# Design review: a minibinder against a J domain-containing protein

The target is a J domain-containing protein from the Bacteroidota/Chlorobiota group.

Target sequence: MKDYYKILGVKRTATQEEIKKAFYQLAKIYHPDASQGNPRSKEIFYEINEAYQVLGKLETRLKYSIEYQKYLLQNQAGKLNGVSRGGRT

Starting binder sequence: PTPAEDLRQEWEAFRAELARQQREFRRELREGAGLTDREIRSTRRLLRRRAGLLDRMRELVEAAERLEAAQ

In silico complex, binder last:
Amino acid sequence: MKDYYKILGVKRTATQEEIKKAFYQLAKIYHPDASQGNPRSKEIFYEINEAYQVLGKLETRLKYSIEYQKYLLQNQAGKLNGVSRGGRT
Amino acid sequence: PTPAEDLRQEWEAFRAELARQQREFRRELREGAGLTDREIRSTRRLLRRRAGLLDRMRELVEAAERLEAAQ
């Protein structure tokens, strides 16, 4: 599961303003106009846009944070119980 | 900080942001900001949904705290 906070270089406790600022700073660097079509910059630009689509709105960010925390807790419990996937039904 | 402490800090940050939005909405209603009935209903529904998500997140924080207390 992707860590969008790490992609934007912000803390999980970051404000919406800090997330917006971080996105625009990175977008300025990796924007196609600034990167002259560099393939690595293009891929990074894609990733920061994906991250901002999720973290840039409080509702999508909350849903993402809930799912990511579930993922972390399941992995912690799975290590203790030896179950990594699909222990349901 | 421990994983449960990080989760609680994240939850507290979200709770504070929601509280700010609720105060801003109440201020707009009091000042007669010209909001339509549709806008009022839409905003109430949005804030209620966010509060529900925050409550689900609180449950995860408490689960993480129980796990750490058992160690």
């Amino acid at each position: 599961m992707k860590d969008y906070y790490k992609i934007l270089g912000v803390k999980r406790t970051a404000t919406q303003e800090e997330i917006k600022k971080a996105f625009y700073q990175l977008a300025k660097i990796y924007h196609p106009d600034a990167s002259q079509g560099n393939p690595r910059s293009k891929e990074i630009f894609y990733e920061i846009n994906e991250a901002y689509q999720v973290l840039g709105k409080l509702e999508t960010r909350l849903k993402y944070s809930i799912e990511y925390q579930k993922y972390l807790l399941q992995n912690q419990a799975g290590k203790l119980n030896g179950v990594s996937r699909g222990g349901r039904t | 900080p421990t994983p449960a402490e990080d989760l609680r800090q994240e939850w507290e940050a979200f709770r504070a942001e929601l509280a700010r939005q609720q105060r801003e909405f109440r201020r707009e209603l009091r000042e007669g900001a010209g909001l339509t009935d549709r806008e009022i209903r839409s905003t109430r529904r949005l804030l209620r949904r966010r509060a529900g998500l925050l409550d689900r997140m609180r449950e995860l924080v408490e689960a993480a705290e129980r796990l750490e207390a058992a160690q």

All structures and binding outcomes here are computational predictions, not measurements.

## Trial 1: Arg50Ala

The binder bearing Arg50Ala is predicted to engage the target far more tightly than the starting design, which is the first baseline. Arg50, on the binder's second helix, lies against target Leu58 and Leu62. Alanine keeps only the Leu58 contact, and binder Leu18, on the first helix, now meets Leu58 too. A long, charged side chain probably suits this hydrophobic patch poorly, and trimming it may let the helices settle closer to the target. The change joins the baseline.

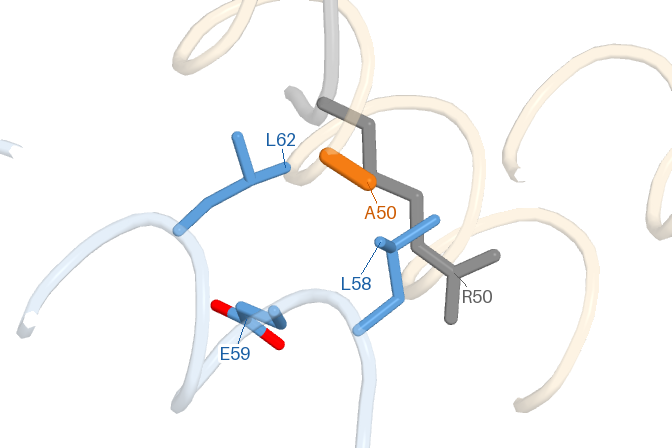
Arg50Ala, with the old side chain in gray, the new one in orange, and target Leu58, Glu59 and Leu62 in blue. Dashes in these pictures mark polar contacts in a single prediction; only those that persist from model to model count as bonds in the text.

## Trial 2: Leu53Phe

Against the target, Leu53Phe makes for a worse predicted binder. Leu53, on the binder's second helix, sits among target Glu59, Leu62, Lys63 and Ile66, and phenylalanine reaches the same residues. The contacts alone therefore do not explain the loss, though a broad, rigid ring may fit this space less well than leucine. The baseline keeps Leu53.

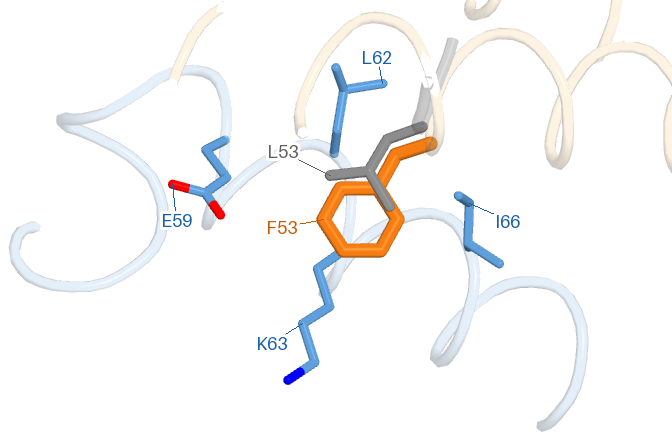
Leu53Phe beside target Glu59, Leu62, Lys63 and Ile66.

## Trial 3: Leu46Gly

Following Leu46Gly, predicted affinity stays at about the baseline level. Leu46, on the binder's second helix, only grazes target Glu59, as does glycine. Removing the whole side chain has little effect, which suggests that it contributes little to the interface. The change is not carried forward.

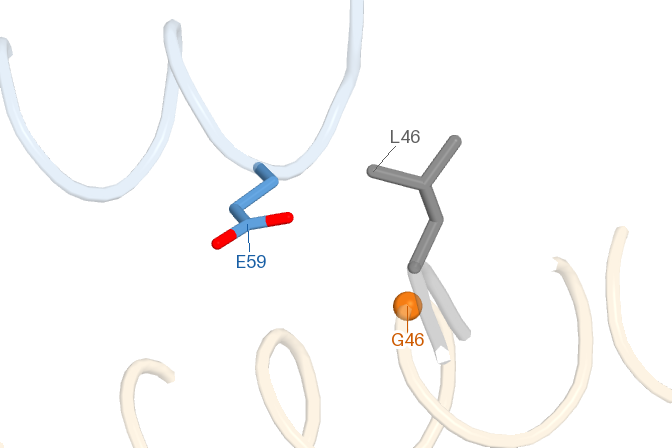
Leu46Gly near target Glu59.

## Trial 4: Gln9Ser

In a word, the predicted effect of Gln9Ser is neutral. Gln9, on the binder's first helix, makes only marginal contact with target Thr13, and the shorter serine does likewise. Exchanging these polar side chains at the rim appears neither to cost nor to add a useful interaction. Gln9 stays.

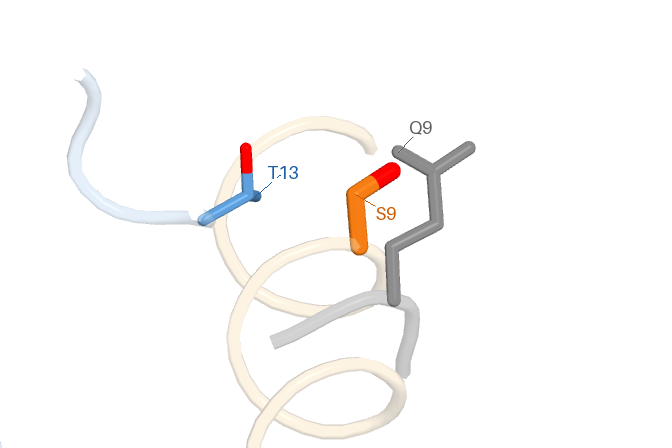
Gln9Ser near target Thr13.

## Trial 5: Phe14Ala

Phe14Ala has essentially no effect on modelled binding. Phe14, on the binder's first helix, spreads across target Leu58, Arg61, Leu62 and Ser65, whereas alanine merely brushes Leu62. Losing so much packing would ordinarily hurt, so the ring may carry a cost, such as crowding, that offsets its contacts. The baseline is unchanged.

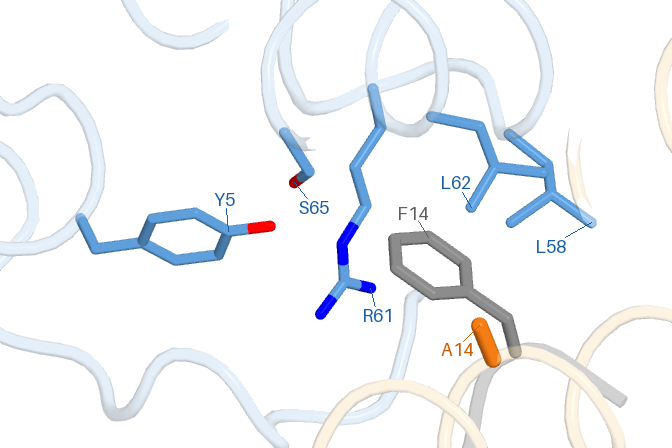
Phe14Ala with target Tyr5, Leu58, Arg61, Leu62 and Ser65.

## Trial 6: Glu10Ile

The binder bearing Glu10Ile is expected to hold the target about as tightly as the baseline does. Glu10, on the binder's first helix, rests against target Arg12, forms a salt bridge with it and hydrogen bonds to target Ser65. Isoleucine retains only the packing against Arg12. Either the polar interactions add little overall, or nonpolar contact with the arginine makes up for them. Glu10 is retained.

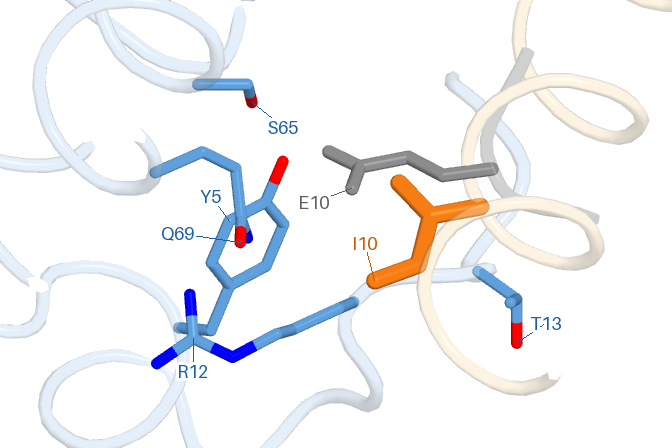
Glu10Ile with target Tyr5, Arg12, Thr13, Ser65 and Gln69.

## Trial 7: Glu17Arg

Following Glu17Arg, computed affinity falls far below the baseline. Glu17, on the binder's first helix, lies against target Gln16 and Leu58. Arginine trades those contacts for hydrogen bonds to the backbone of target Thr13 and Ala14, and brings its positive charge close to target Arg61. Repulsion between the arginines, together with the lost packing, probably outweighs the new bonds. The change is dropped.

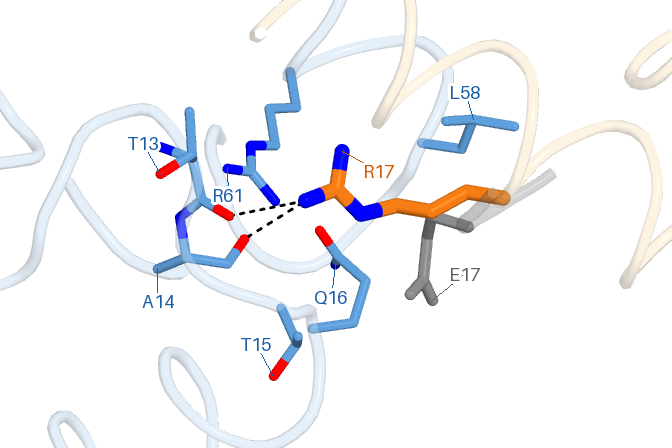
Glu17Arg among target Thr13, Ala14, Gln16, Leu58 and Arg61.

## Trial 8: Glu10His

Put briefly, the prediction for Glu10His is far worse. On the binder's first helix, histidine still leans on target Arg12 but loses glutamate's salt bridge to it and the hydrogen bond to target Ser65. It gains packing against target Tyr5 and hydrogen bonds to Tyr5 and the Arg12 backbone.

Isoleucine gives up the same polar interactions without penalty, so their loss alone is an unlikely cause. The imidazole ring may instead sit awkwardly between Tyr5 and Arg12, although the contacts do not establish this. Glu10 stays.

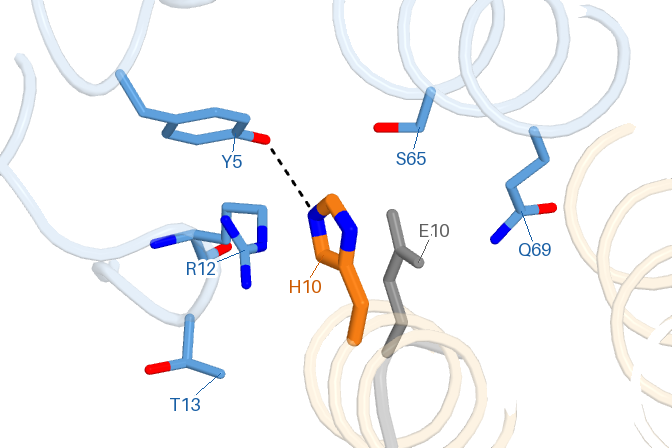
Glu10His with target Tyr5, Arg12, Thr13, Ser65 and Gln69.

## Trial 9: Leu53Met

Leu53Met weakens predicted binding. From the binder's second helix, methionine touches target Glu59, Leu62, Lys63 and Ile66 just as leucine does, so again the contacts give no explanation. With both a flexible chain and an aromatic ring faring worse, the site seems to prefer leucine's compact, branched shape. Leu53 remains.

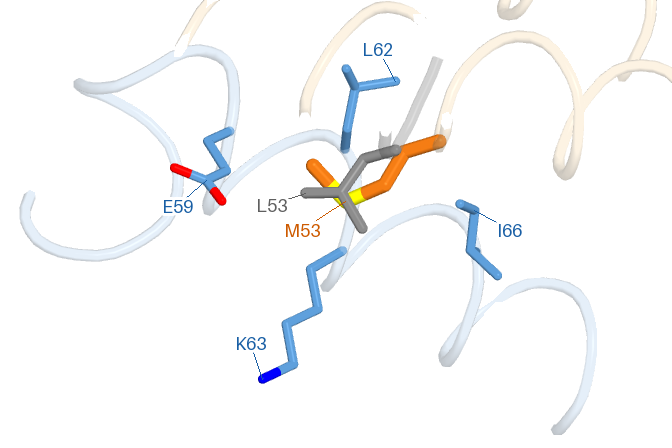
Leu53Met beside target Glu59, Leu62, Lys63 and Ile66.

## Trial 10: Leu18Ile

With Leu18Ile, the modelled binder engages the target about as tightly as the baseline. Leu18, on the binder's first helix, packs against target Leu58, while isoleucine only skims Leu58 and Leu62. Neighbouring binder Glu17 also loses its contact with Leu58. The interface apparently tolerates some loosening here, but the change is not adopted.

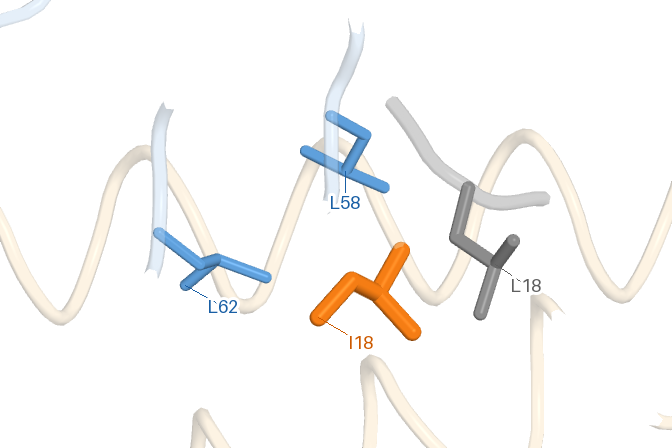
Leu18Ile near target Leu58 and Leu62.

## Trial 11: Gln21Asn

Gln21Asn makes for a binder of roughly unchanged predicted strength. Gln21, on the binder's first helix, rests on target Leu58, which the shorter asparagine scarcely reaches. Meanwhile, binder Glu17 gains a hydrogen bond to the backbone of target Gln16. The loss and gain may cancel, or both may be minor. The baseline keeps Gln21.

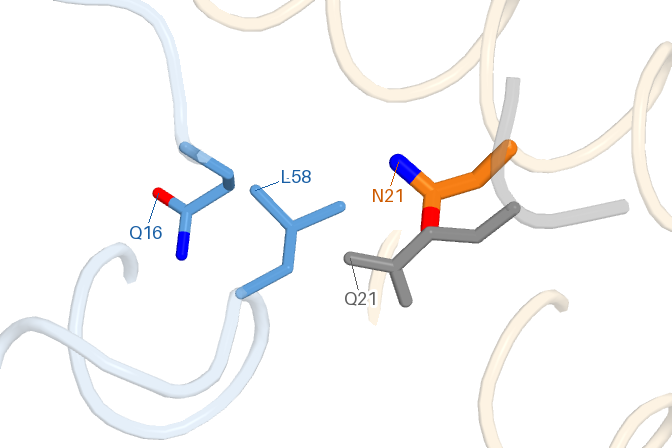
Gln21Asn near target Gln16 and Leu58.

## Trial 12: Leu46Val

Computed affinity following Leu46Val is broadly maintained. Valine, like leucine, has only glancing contact with target Glu59 from the binder's second helix. Together with the glycine result, this suggests a peripheral position where side-chain size matters little. Leu46 stays.

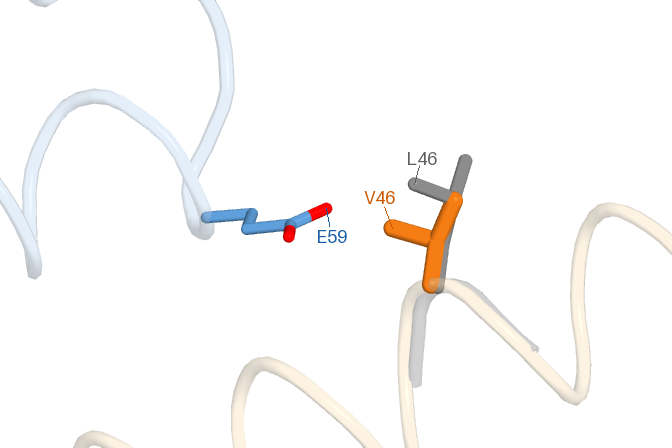
Leu46Val near target Glu59.

## Trial 13: Gln9Asn

The one-word summary of the prediction for Gln9Asn is neutral. Asparagine keeps the amide on a shorter stem and, like glutamine, hardly meets target Thr13. As with serine, this spot on the binder's first helix seems too far out on the rim for the swap to matter. The change is set aside.

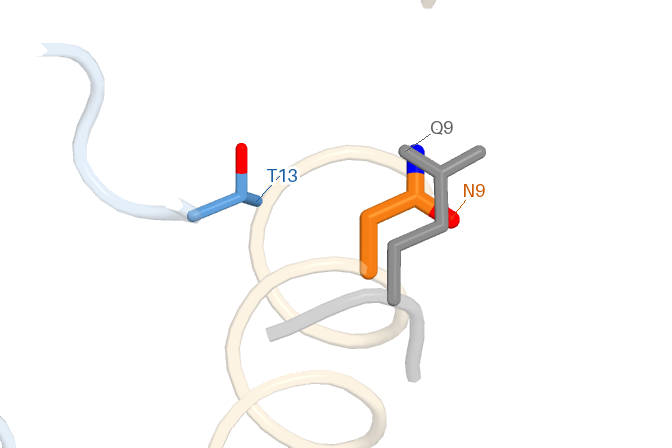
Gln9Asn near target Thr13.

## Trial 14: Phe14Leu

Phe14Leu improves predicted binding. On the binder's first helix, leucine keeps phenylalanine's contacts with target Arg61 and Leu62 and gives up those with Leu58 and Ser65. Elsewhere, binder Glu17 gains a hydrogen bond to the backbone of target Gln16, and binder Met57 now packs against target Ser65.

An intermediate size would account for all three residues tried here: phenylalanine may crowd the site, alanine may relieve the crowding but forfeit the packing, and leucine may relieve it while keeping useful contact. The change joins Arg50Ala in the baseline.

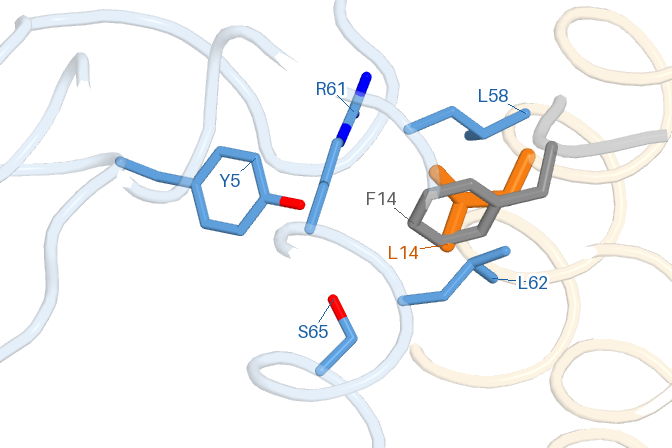
Phe14Leu with target Tyr5, Leu58, Arg61, Leu62 and Ser65.

## Trial 15: Met57Phe

The binder bearing Met57Phe is predicted to engage the target about as tightly as the new baseline. Met57, on the binder's second helix, lies along target Ser65, Ile66 and Gln69, while phenylalanine contacts only Ile66. Hydrophobic cover for Ile66, which both provide, may be what counts most here. Met57 is retained.

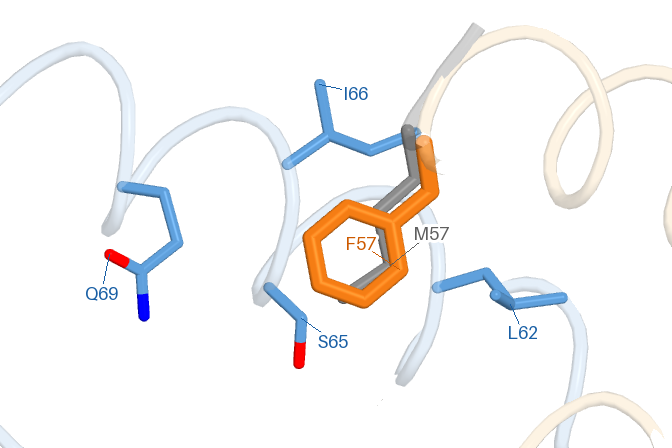
Met57Phe with target Leu62, Ser65, Ile66 and Gln69.

## Trial 16: Leu46Gly

Applied to the baseline that now carries Leu14, Leu46Gly again makes for a binder of similar predicted strength. Leucine and glycine at this second-helix position both just brush target Glu59. Binder Met57 loses its contact with target Ser65, which suggests, as Met57Phe does, that this contact is dispensable. The change is not kept.

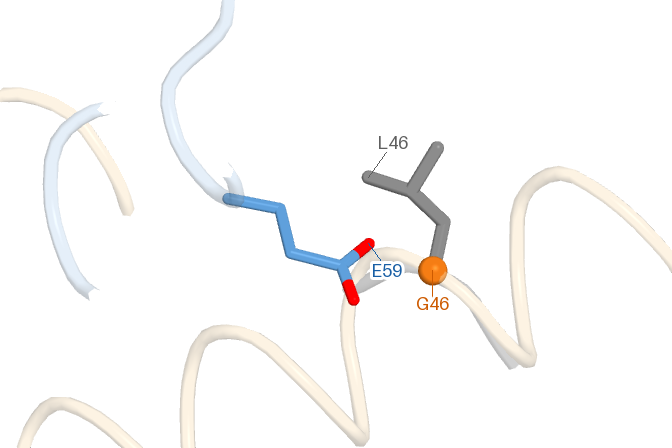
Leu46Gly beside target Glu59.

## The resulting design

The best design overall comes from trial 14. It carries Arg50Ala and Phe14Leu and is predicted to bind far better than the start, with a confidently modelled interface.

Final binder sequence: PTPAEDLRQEWEALRAELARQQREFRRELREGAGLTDREIRSTRRLLRRAAGLLDRMRELVEAAERLEAAQ

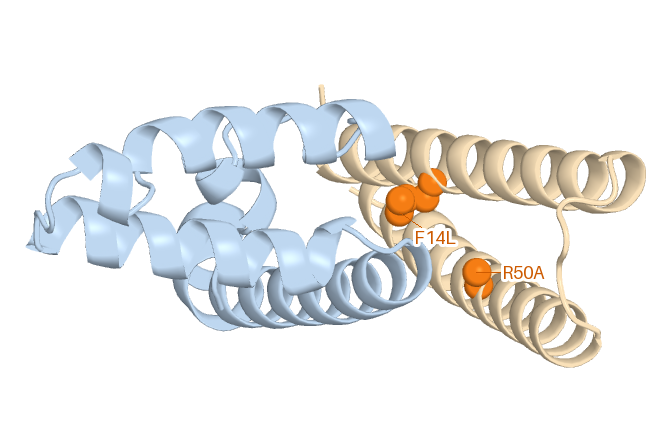
The final complex, with the target in pale blue, the binder in pale orange and the side chains changed by Phe14Leu and Arg50Ala as orange spheres.

## What this target wants from a binder

The predictions favor two helices that lay well-sized nonpolar side chains along target Leu58, Leu62 and Ile66. On the binder, that means small alanine over arginine at position 50, leucine over phenylalanine or alanine at 14, and leucine at 53. Position 57 accepts methionine or phenylalanine against target Ile66.

Among the binder's polar residues, glutamate is favored at 17, where it meets target Gln16 and Leu58. Position 10 accepts glutamate or isoleucine against target Arg12. Peripheral positions 9 and 46 tolerate every change tried, and 18 and 21 tolerate conservative swaps. Binder Leu7 contacts target Gln69, binder Arg49 forms a salt bridge with target Glu59, and binder Leu60 covers target Ile66, Lys70 and Leu73, but no trial tests their importance.

The predictions argue against arginine at binder position 17, near target Arg61, and at 50, over the target's leucines. They also disfavor histidine at 10 and phenylalanine or methionine at 53. Overall, they favor suitable size, shape and charge over simply touching more of the target.